Substitutions in a minibinder against a Hyphomicrobiales transcriptional regulator

The target is a transcriptional regulator from Hyphomicrobiales, or possibly one domain of it.

Target sequence: MDDELRDFLRHSLRSVWNIELLLLLSRHQGRAWTAGDLVRELRASDLVVSQGVEGLQQAGLIIAGTDGSYRYSPVTPDLDRLVQQLERVYRERPSTVTKALFSSPTDKLSTFADAFRLKKD

Starting binder sequence: GDAELLIKLVESLLSIDDDDIHKVPESFMRQMERVIRRLAKENAGNEKAKEVLLEFAYIMYVYFRKDNEEVREFIQELQ

This is the structural model for those sequences.
């Protein structure tokens, strides 16, 4: 996997859920999806979808319509090229993509460990 | 506890070469499922914990290449 795709994964996407959300939208270019449609199609939670669409908008990969729906709309051709590369790598070698997301255990595993310290007796 | 165990299981899974992933026994997957279910019960109503557990469930899906429907049913159960 080249360094540009690795940086895209780590800085713009940062989770497997965001990858799944992005690729769903990119496979159906021109289709607008409500948050509820995305929850149903991904079998995800409202939280996962709401955080995912926010992150993908900030990364310039999707846009929200006036009706509150979302669609694939990368702001540059370079972003679109990266998404197409990601689709191929994720389909062919999904573990390589996952390892890139977790290659800094302090970033991911530290966050996960902190999440469970919020549980108090 | 279970959170520490799950992190160790994920670290072990991530250390396996892509070419060797098919050699991971199903019993390892079942252990991860059991730990994730226990943590989900222990953290019912904690949305941040749920998000973390769903991420680990998806890692399990990626590594075991299970039928998407089975994994999606497990993930839906955790929601």
């Amino acid at each position: 996997m080249d360094d540009e795709l690795r940086d895209f994964l780590r800085h713009s996407l940062r989770s497997v859920w965001n990858i799944e959300l992005l690729l769903l939208l990119s496979r159906h270019q021109g289709r607008a999806w409500t948050a509820g449609d995305l929850v149903r199609e991904l079998r995800a939670s409202d939280l996962v979808v709401s955080q995912g669409v926010e992150g993908l908008q900030q990364a310039g990969l999707i846009i929200a319509g006036t009706d509150g729906s979302y669609r694939y709309s990368p702001v540059t051709p370079d972003l679109d090229r990266l998404v197409q590369q990601l689709e191929r790598v994720y389909r062919e070698r999904p573990s390589t993509v996952t390892k890139a997301l977790f290659s800094s255990p302090t970033d991911k595993l530290s966050t996960f460990a902190d999440a469970f310290r919020l549980k108090k007796d | 506890g279970d959170a520490e165990l799950l992190i160790k299981l994920v670290e072990s899974l991530l250390s396996i070469d892509d070419d060797d992933i098919h050699k991971v026994p199903e019993s390892f997957m079942r252990q991860m499922e059991r730990v994730i279910r226990r943590l989900a019960k222990e953290n019912a109503g904690n949305e941040k914990a749920k998000e973390v557990l769903l991420e680990f469930a998806y890692i399990m899906y990626v590594y075991f290449r299970k039928d998407n429907e089975e994994v999606r049913e497990f993930i839906q159960e955790l929601q």

Every structure and every change in binding here comes from computation, and none has been measured.

1. We begin with arginine in place of the binder's Tyr61 and phenylalanine in place of its Arg72. The tyrosine grazes the target's Glu20, and Arg72 lies against target Arg43. Relative to the starting design, the pair strengthens the predicted association and becomes the incumbent, our best design so far. Arg61 now brushes target Leu42, while Phe72 rests on Arg43. Removing a positive charge beside that arginine may help, though neither substitution is tested alone.

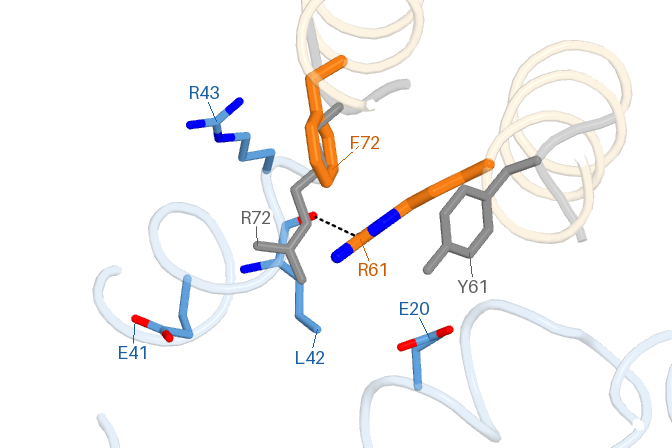
Arginine in place of Tyr61 and phenylalanine in place of Arg72, with old side chains gray, new ones orange, and target Glu20, Leu42 and Arg43 blue. Dashes in these pictures mark polar contacts in a single prediction; only those that persist from model to model count as bonds in the text.

2. Next comes leucine in place of Ile59, which meets the target's Phe102 from the binder's fourth helix. The modelled effect is favorable, and we keep it. Leucine reaches both Thr98 and Phe102 of the target, so branching farther from the backbone probably fits this surface better.

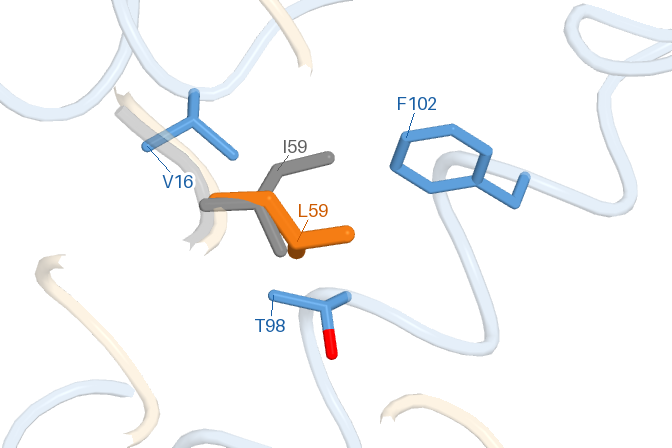
Leucine in place of Ile59, with target Val16, Thr98 and Phe102.

3. Now take aspartate in place of Glu51 and lysine in place of Gln79. Glu51 skims target Leu47 and Gln51; the terminal Gln79 sits against target Ala44 and Ser45, hydrogen-bonding to the serine's backbone. My read of the prediction is a probable loss in affinity, so the incumbent stays. Asp51 makes only glancing contacts and Lys79 has no steady partner, which suggests that the glutamine is missed.

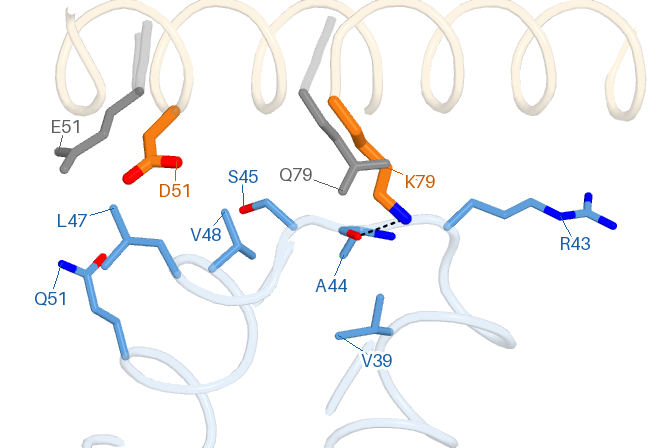
Aspartate in place of Glu51 and lysine in place of Gln79, with target Ala44, Ser45, Leu47 and Gln51.

4. This trial puts arginine in place of Glu55 and glutamine in place of Arg65. Glu55 touches target Ser15 and forms a salt bridge with target Lys108; Arg65 just reaches target Tyr90 and Pro94. Judged against the incumbent, the computed effect is a large reduction in binding. The variant cannot be placed reliably on the target, so repulsion between Arg55 and Lys108 is only a guess.

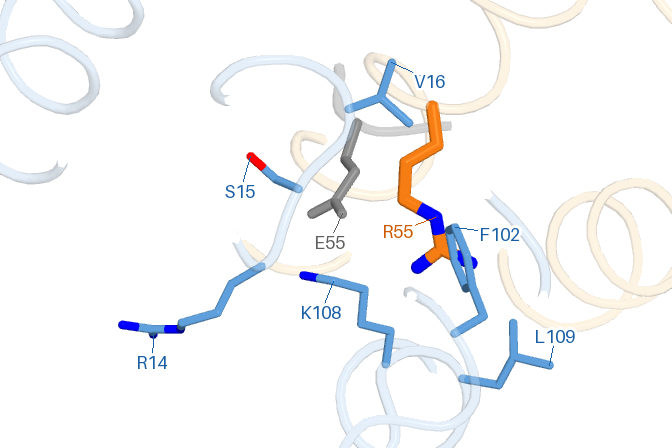
Arginine in place of Glu55, overlaid on the earlier design's pose, with target Ser15 and Lys108.

5. Consider asparagine in place of Arg61 and tyrosine in place of Gln79. In the incumbent, Arg61 forms a salt bridge with target Glu20, and Gln79 holds target Ala44 and Ser45. In the model, the pair appears to compromise binding severely, and we drop it. Neither newcomer keeps a steady contact, and binder Tyr63 loses its hydrogen bond to target Ser95. Any of these polar losses could contribute.

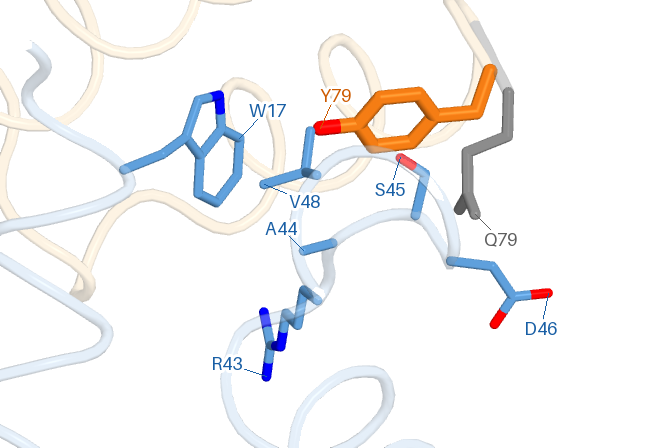
Tyrosine in place of Gln79, with target Arg43, Ala44 and Ser45.

6. Here we have alanine in place of Val52 and valine in place of Ile75. Val52 lies against target Phe112 and Phe116, while Ile75 grazes target Arg43. Together they greatly strengthen the predicted association, giving a new incumbent. Ala52 retains Phe112, and Val75 has no lasting contact. Elsewhere, binder Arg61 gains hydrogen bonds to the backbone of target Leu42 and Arg43, and binder Val62 meets target Val16. Smaller side chains may let the helices settle better, but we cannot divide the credit.

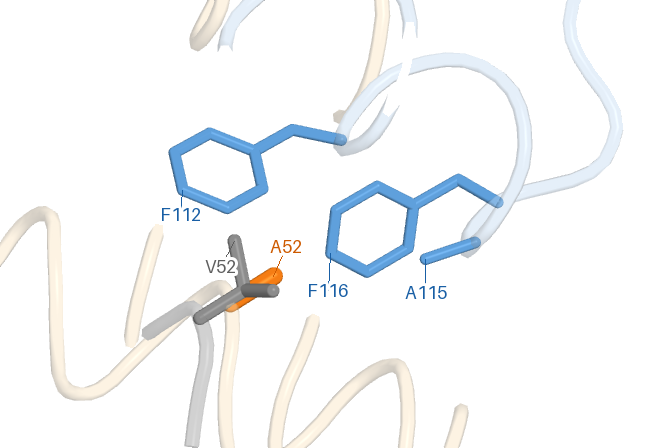
Alanine in place of Val52, with target Phe112, Ala115 and Phe116.

7. In the binder's loops, we try glutamate in place of Asp17 and serine in place of Asp67. Asp17 brushes target Lys99, and Asp67 has no regular partner. The prediction is strongly unfavorable, so neither is kept. Glu17 gains a salt bridge to Lys99, but binder Arg61 loses its hydrogen bonds to the target backbone and binder Leu54 leaves target Trp17. Those losses may outweigh the new bridge.

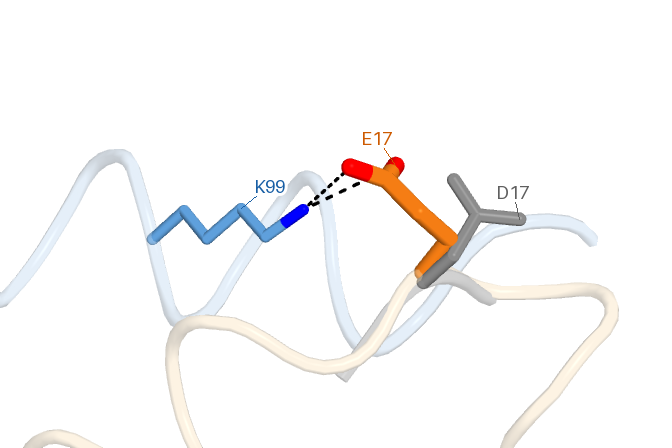
Glutamate in place of Asp17, with target Lys99.

8. Next are alanine in place of Glu4 and asparagine in place of Gln79. Glu4 rests on target Leu118; Gln79 by now hydrogen-bonds to target Ser45 and the backbone of target Arg43. I read the prediction as probably a large loss in affinity. Ala4 loses touch with the target, while Asn79 stays against Ser45 but bonds to the backbone of target Ala44. The shorter amide may be unable to reproduce glutamine's network.

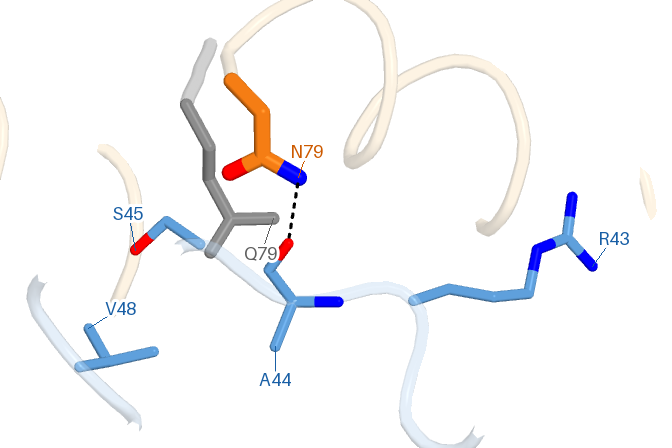
Asparagine in place of Gln79, with target Arg43, Ala44 and Ser45.

9. Now we put lysine in place of Tyr63, which both lies against and hydrogen-bonds to target Ser95 and Thr98. The expected effect on binding is a reduction, and the incumbent stands. Lysine keeps only the bond to Ser95, and contacts along the binder's first helix shift. This site seems to prefer a ring that packs while presenting a polar group.

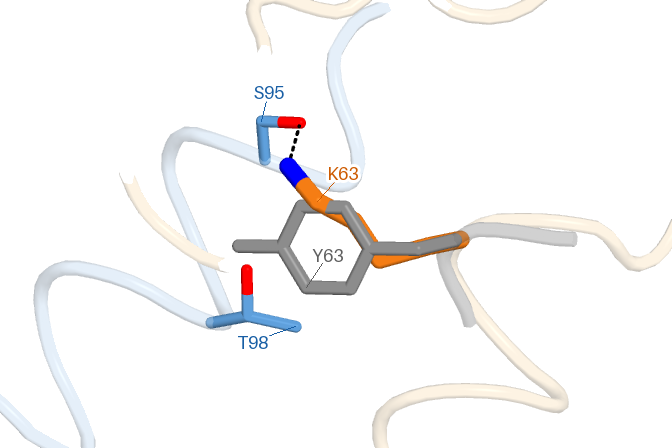
Lysine in place of Tyr63, with target Ser95 and Thr98.

10. Then comes alanine in place of Tyr58, which rests on target Val16 and Trp17. By the calculation, this appears neutral, and it is not adopted. Alanine touches the same residues while neighboring contacts rearrange, with new hydrogen bonds from binder Leu54 and Glu55 perhaps offsetting the missing ring.

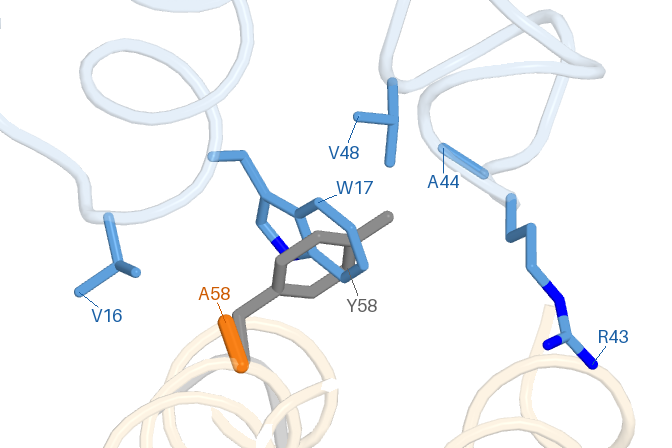
Alanine in place of Tyr58, with target Val16 and Trp17.

11. We try tyrosine in place of Leu13, along with asparagine in place of Gln79. Leu13 skims target Ser95, and Gln79 holds the target loop from Arg43 to Ser45. Relative to the incumbent, the pair greatly weakens the predicted association. No trustworthy bound arrangement emerges, so contacts cannot explain it, although the asparagine is shared with trial 8.

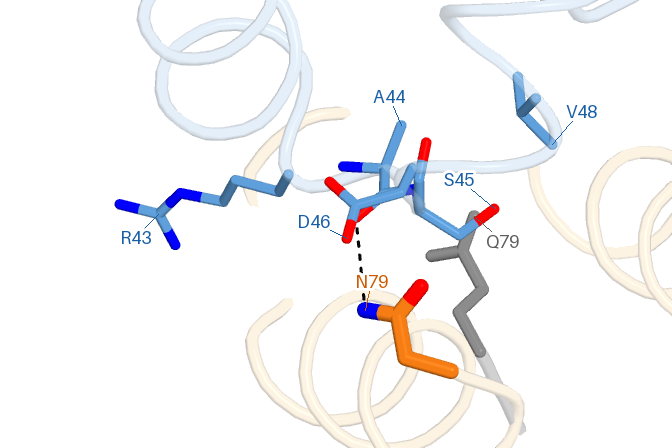
Asparagine in place of Gln79, with target Arg43, Ser45 and Asp46.

12. Take valine in place of Ile16 and proline in place of Phe56. Ile16 bonds through its backbone to target Ser95, and Phe56 nestles among target Phe102, Leu109 and Phe112. The modelled verdict is essentially no effect, so the incumbent remains. Val16 keeps the backbone bond, but Pro56 retains only Phe112. Proline usually disrupts helices, so this is surprising; new packing, such as binder Val10 on target Phe102, may compensate.

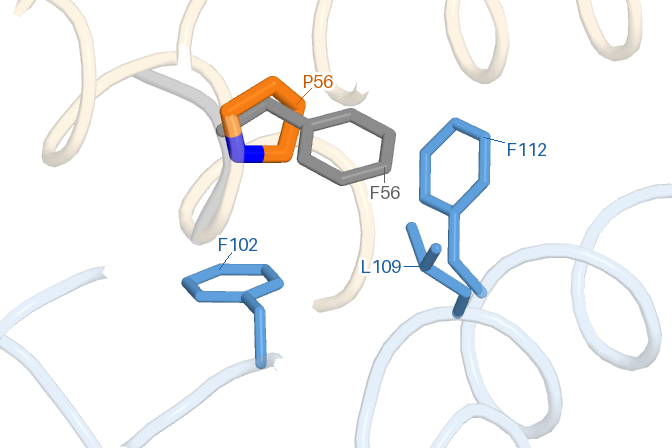
Proline in place of Phe56, with target Phe102, Leu109 and Phe112.

13. Here is arginine in place of Lys50, which has no consistent contact with the target. My read is probably no real difference in predicted affinity, and lysine stays. Arginine merely grazes target Leu47, as might suit a peripheral position whose charge is unchanged.

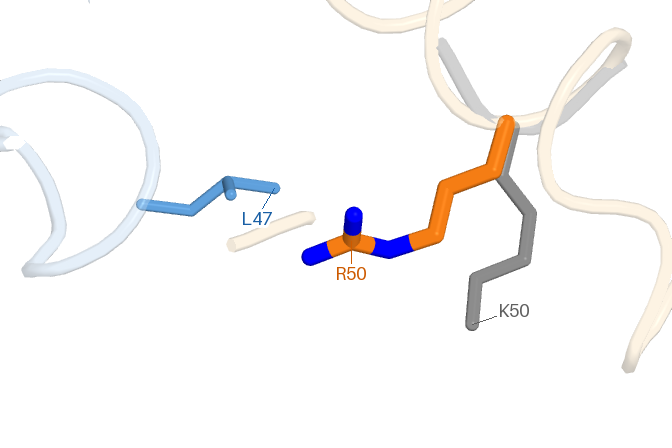
Arginine in place of Lys50, with target Leu47.

14. Now consider tyrosine in place of Leu54 and isoleucine in place of Leu59. Leu54 lies on target Trp17, and Leu59 on target Thr98 and Phe102. Against the incumbent, the computed effect is a large reduction in binding. Tyr54 only brushes Trp17, and Ile59 gives up Thr98. That agrees with trial 2, although the bulkier tyrosine may share the blame.

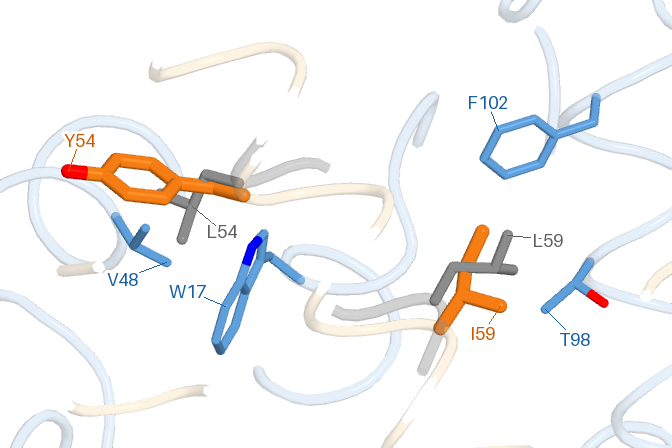
Tyrosine in place of Leu54 and isoleucine in place of Leu59, with target Trp17, Thr98 and Phe102.

15. We put tryptophan in place of Glu69, which forms a salt bridge from the binder's fifth helix to target Arg43. In the model, this appears to compromise binding badly. The ring lies against Arg43, but the bridge is gone, as is binder Gln76's hydrogen bond to that arginine. Packing apparently cannot replace charge pairing here.

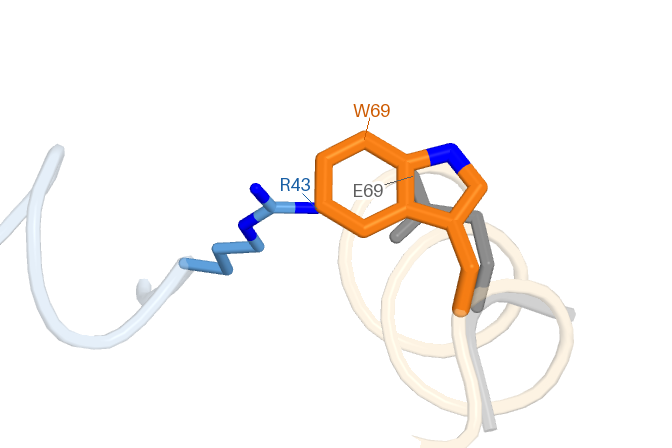
Tryptophan in place of Glu69, with target Arg43.

16. This trial combines phenylalanine in place of Tyr58 with arginine in place of Glu69. Tyr58 touches target Val16 and Trp17, and Glu69 pairs with target Arg43. The substitutions weaken the predicted association, leaving the incumbent unchanged. Phe58 spreads onto target Glu20, Ala44 and Val48 as well, but Arg69 brings a positive charge close to Arg43, which loses hydrogen bonds from binder Gln76 and Gln79. As in trial 15, losing the acid is a likely cause.

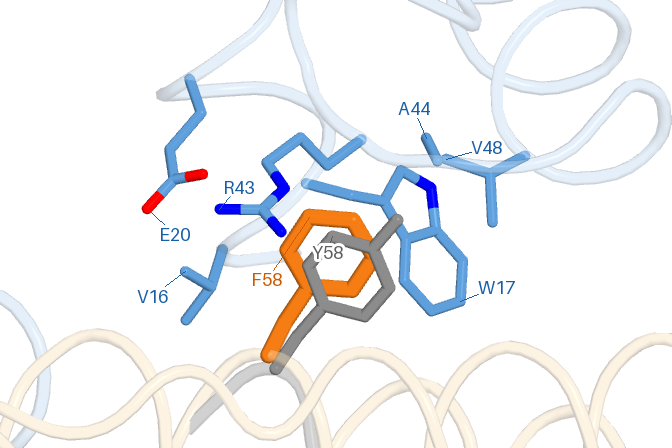
Phenylalanine in place of Tyr58, with target Val16, Trp17, Glu20, Ala44 and Val48.

The best design overall is therefore that of trial 6, carrying Ala52, Leu59, Arg61, Phe72 and Val75. It is predicted to bind far better than the starting design, with a confidently modelled interface.

Final binder sequence: GDAELLIKLVESLLSIDDDDIHKVPESFMRQMERVIRRLAKENAGNEKAKEALLEFAYLMRVYFRKDNEEVFEFVQELQ

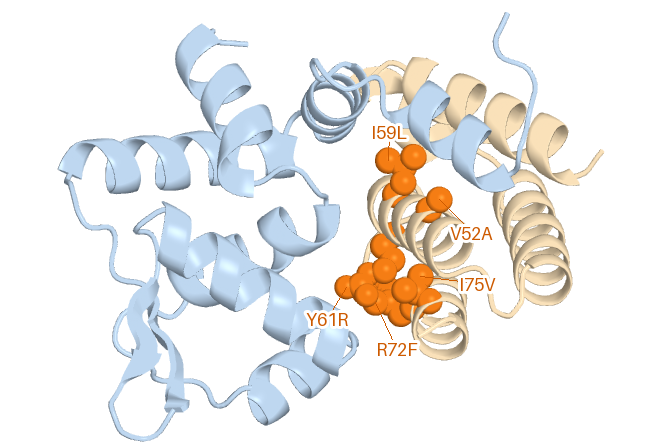
The final complex, with the target pale blue, the binder pale orange, and side chains that differ from the start as orange spheres.

So what does this target want? The predictions favor a largely hydrophobic face, built mainly from the binder's first and fourth helices, against the target's Trp17, Phe102, Leu109, Phe112 and Phe116. On the binder, they prefer leucine to isoleucine at 59, tyrosine to lysine at 63, and the smaller Ala52 and Val75 as a pair. Large rings are not always needed: alanine at 58 is about neutral, as is proline at 56 alongside Val16.

Around the target's loop from Arg43 to Ser45, the predictions favor a binder with an acid at 69, Arg61 together with Phe72, and glutamine at 79. They argue against tryptophan or a positive charge at 69. Replacing Gln79, Glu55 or Leu54 also looks risky, though each is changed only alongside another substitution. Finally, they discourage pursuing a new salt bridge or wider packing at the cost of the hydrogen bonds already holding that loop.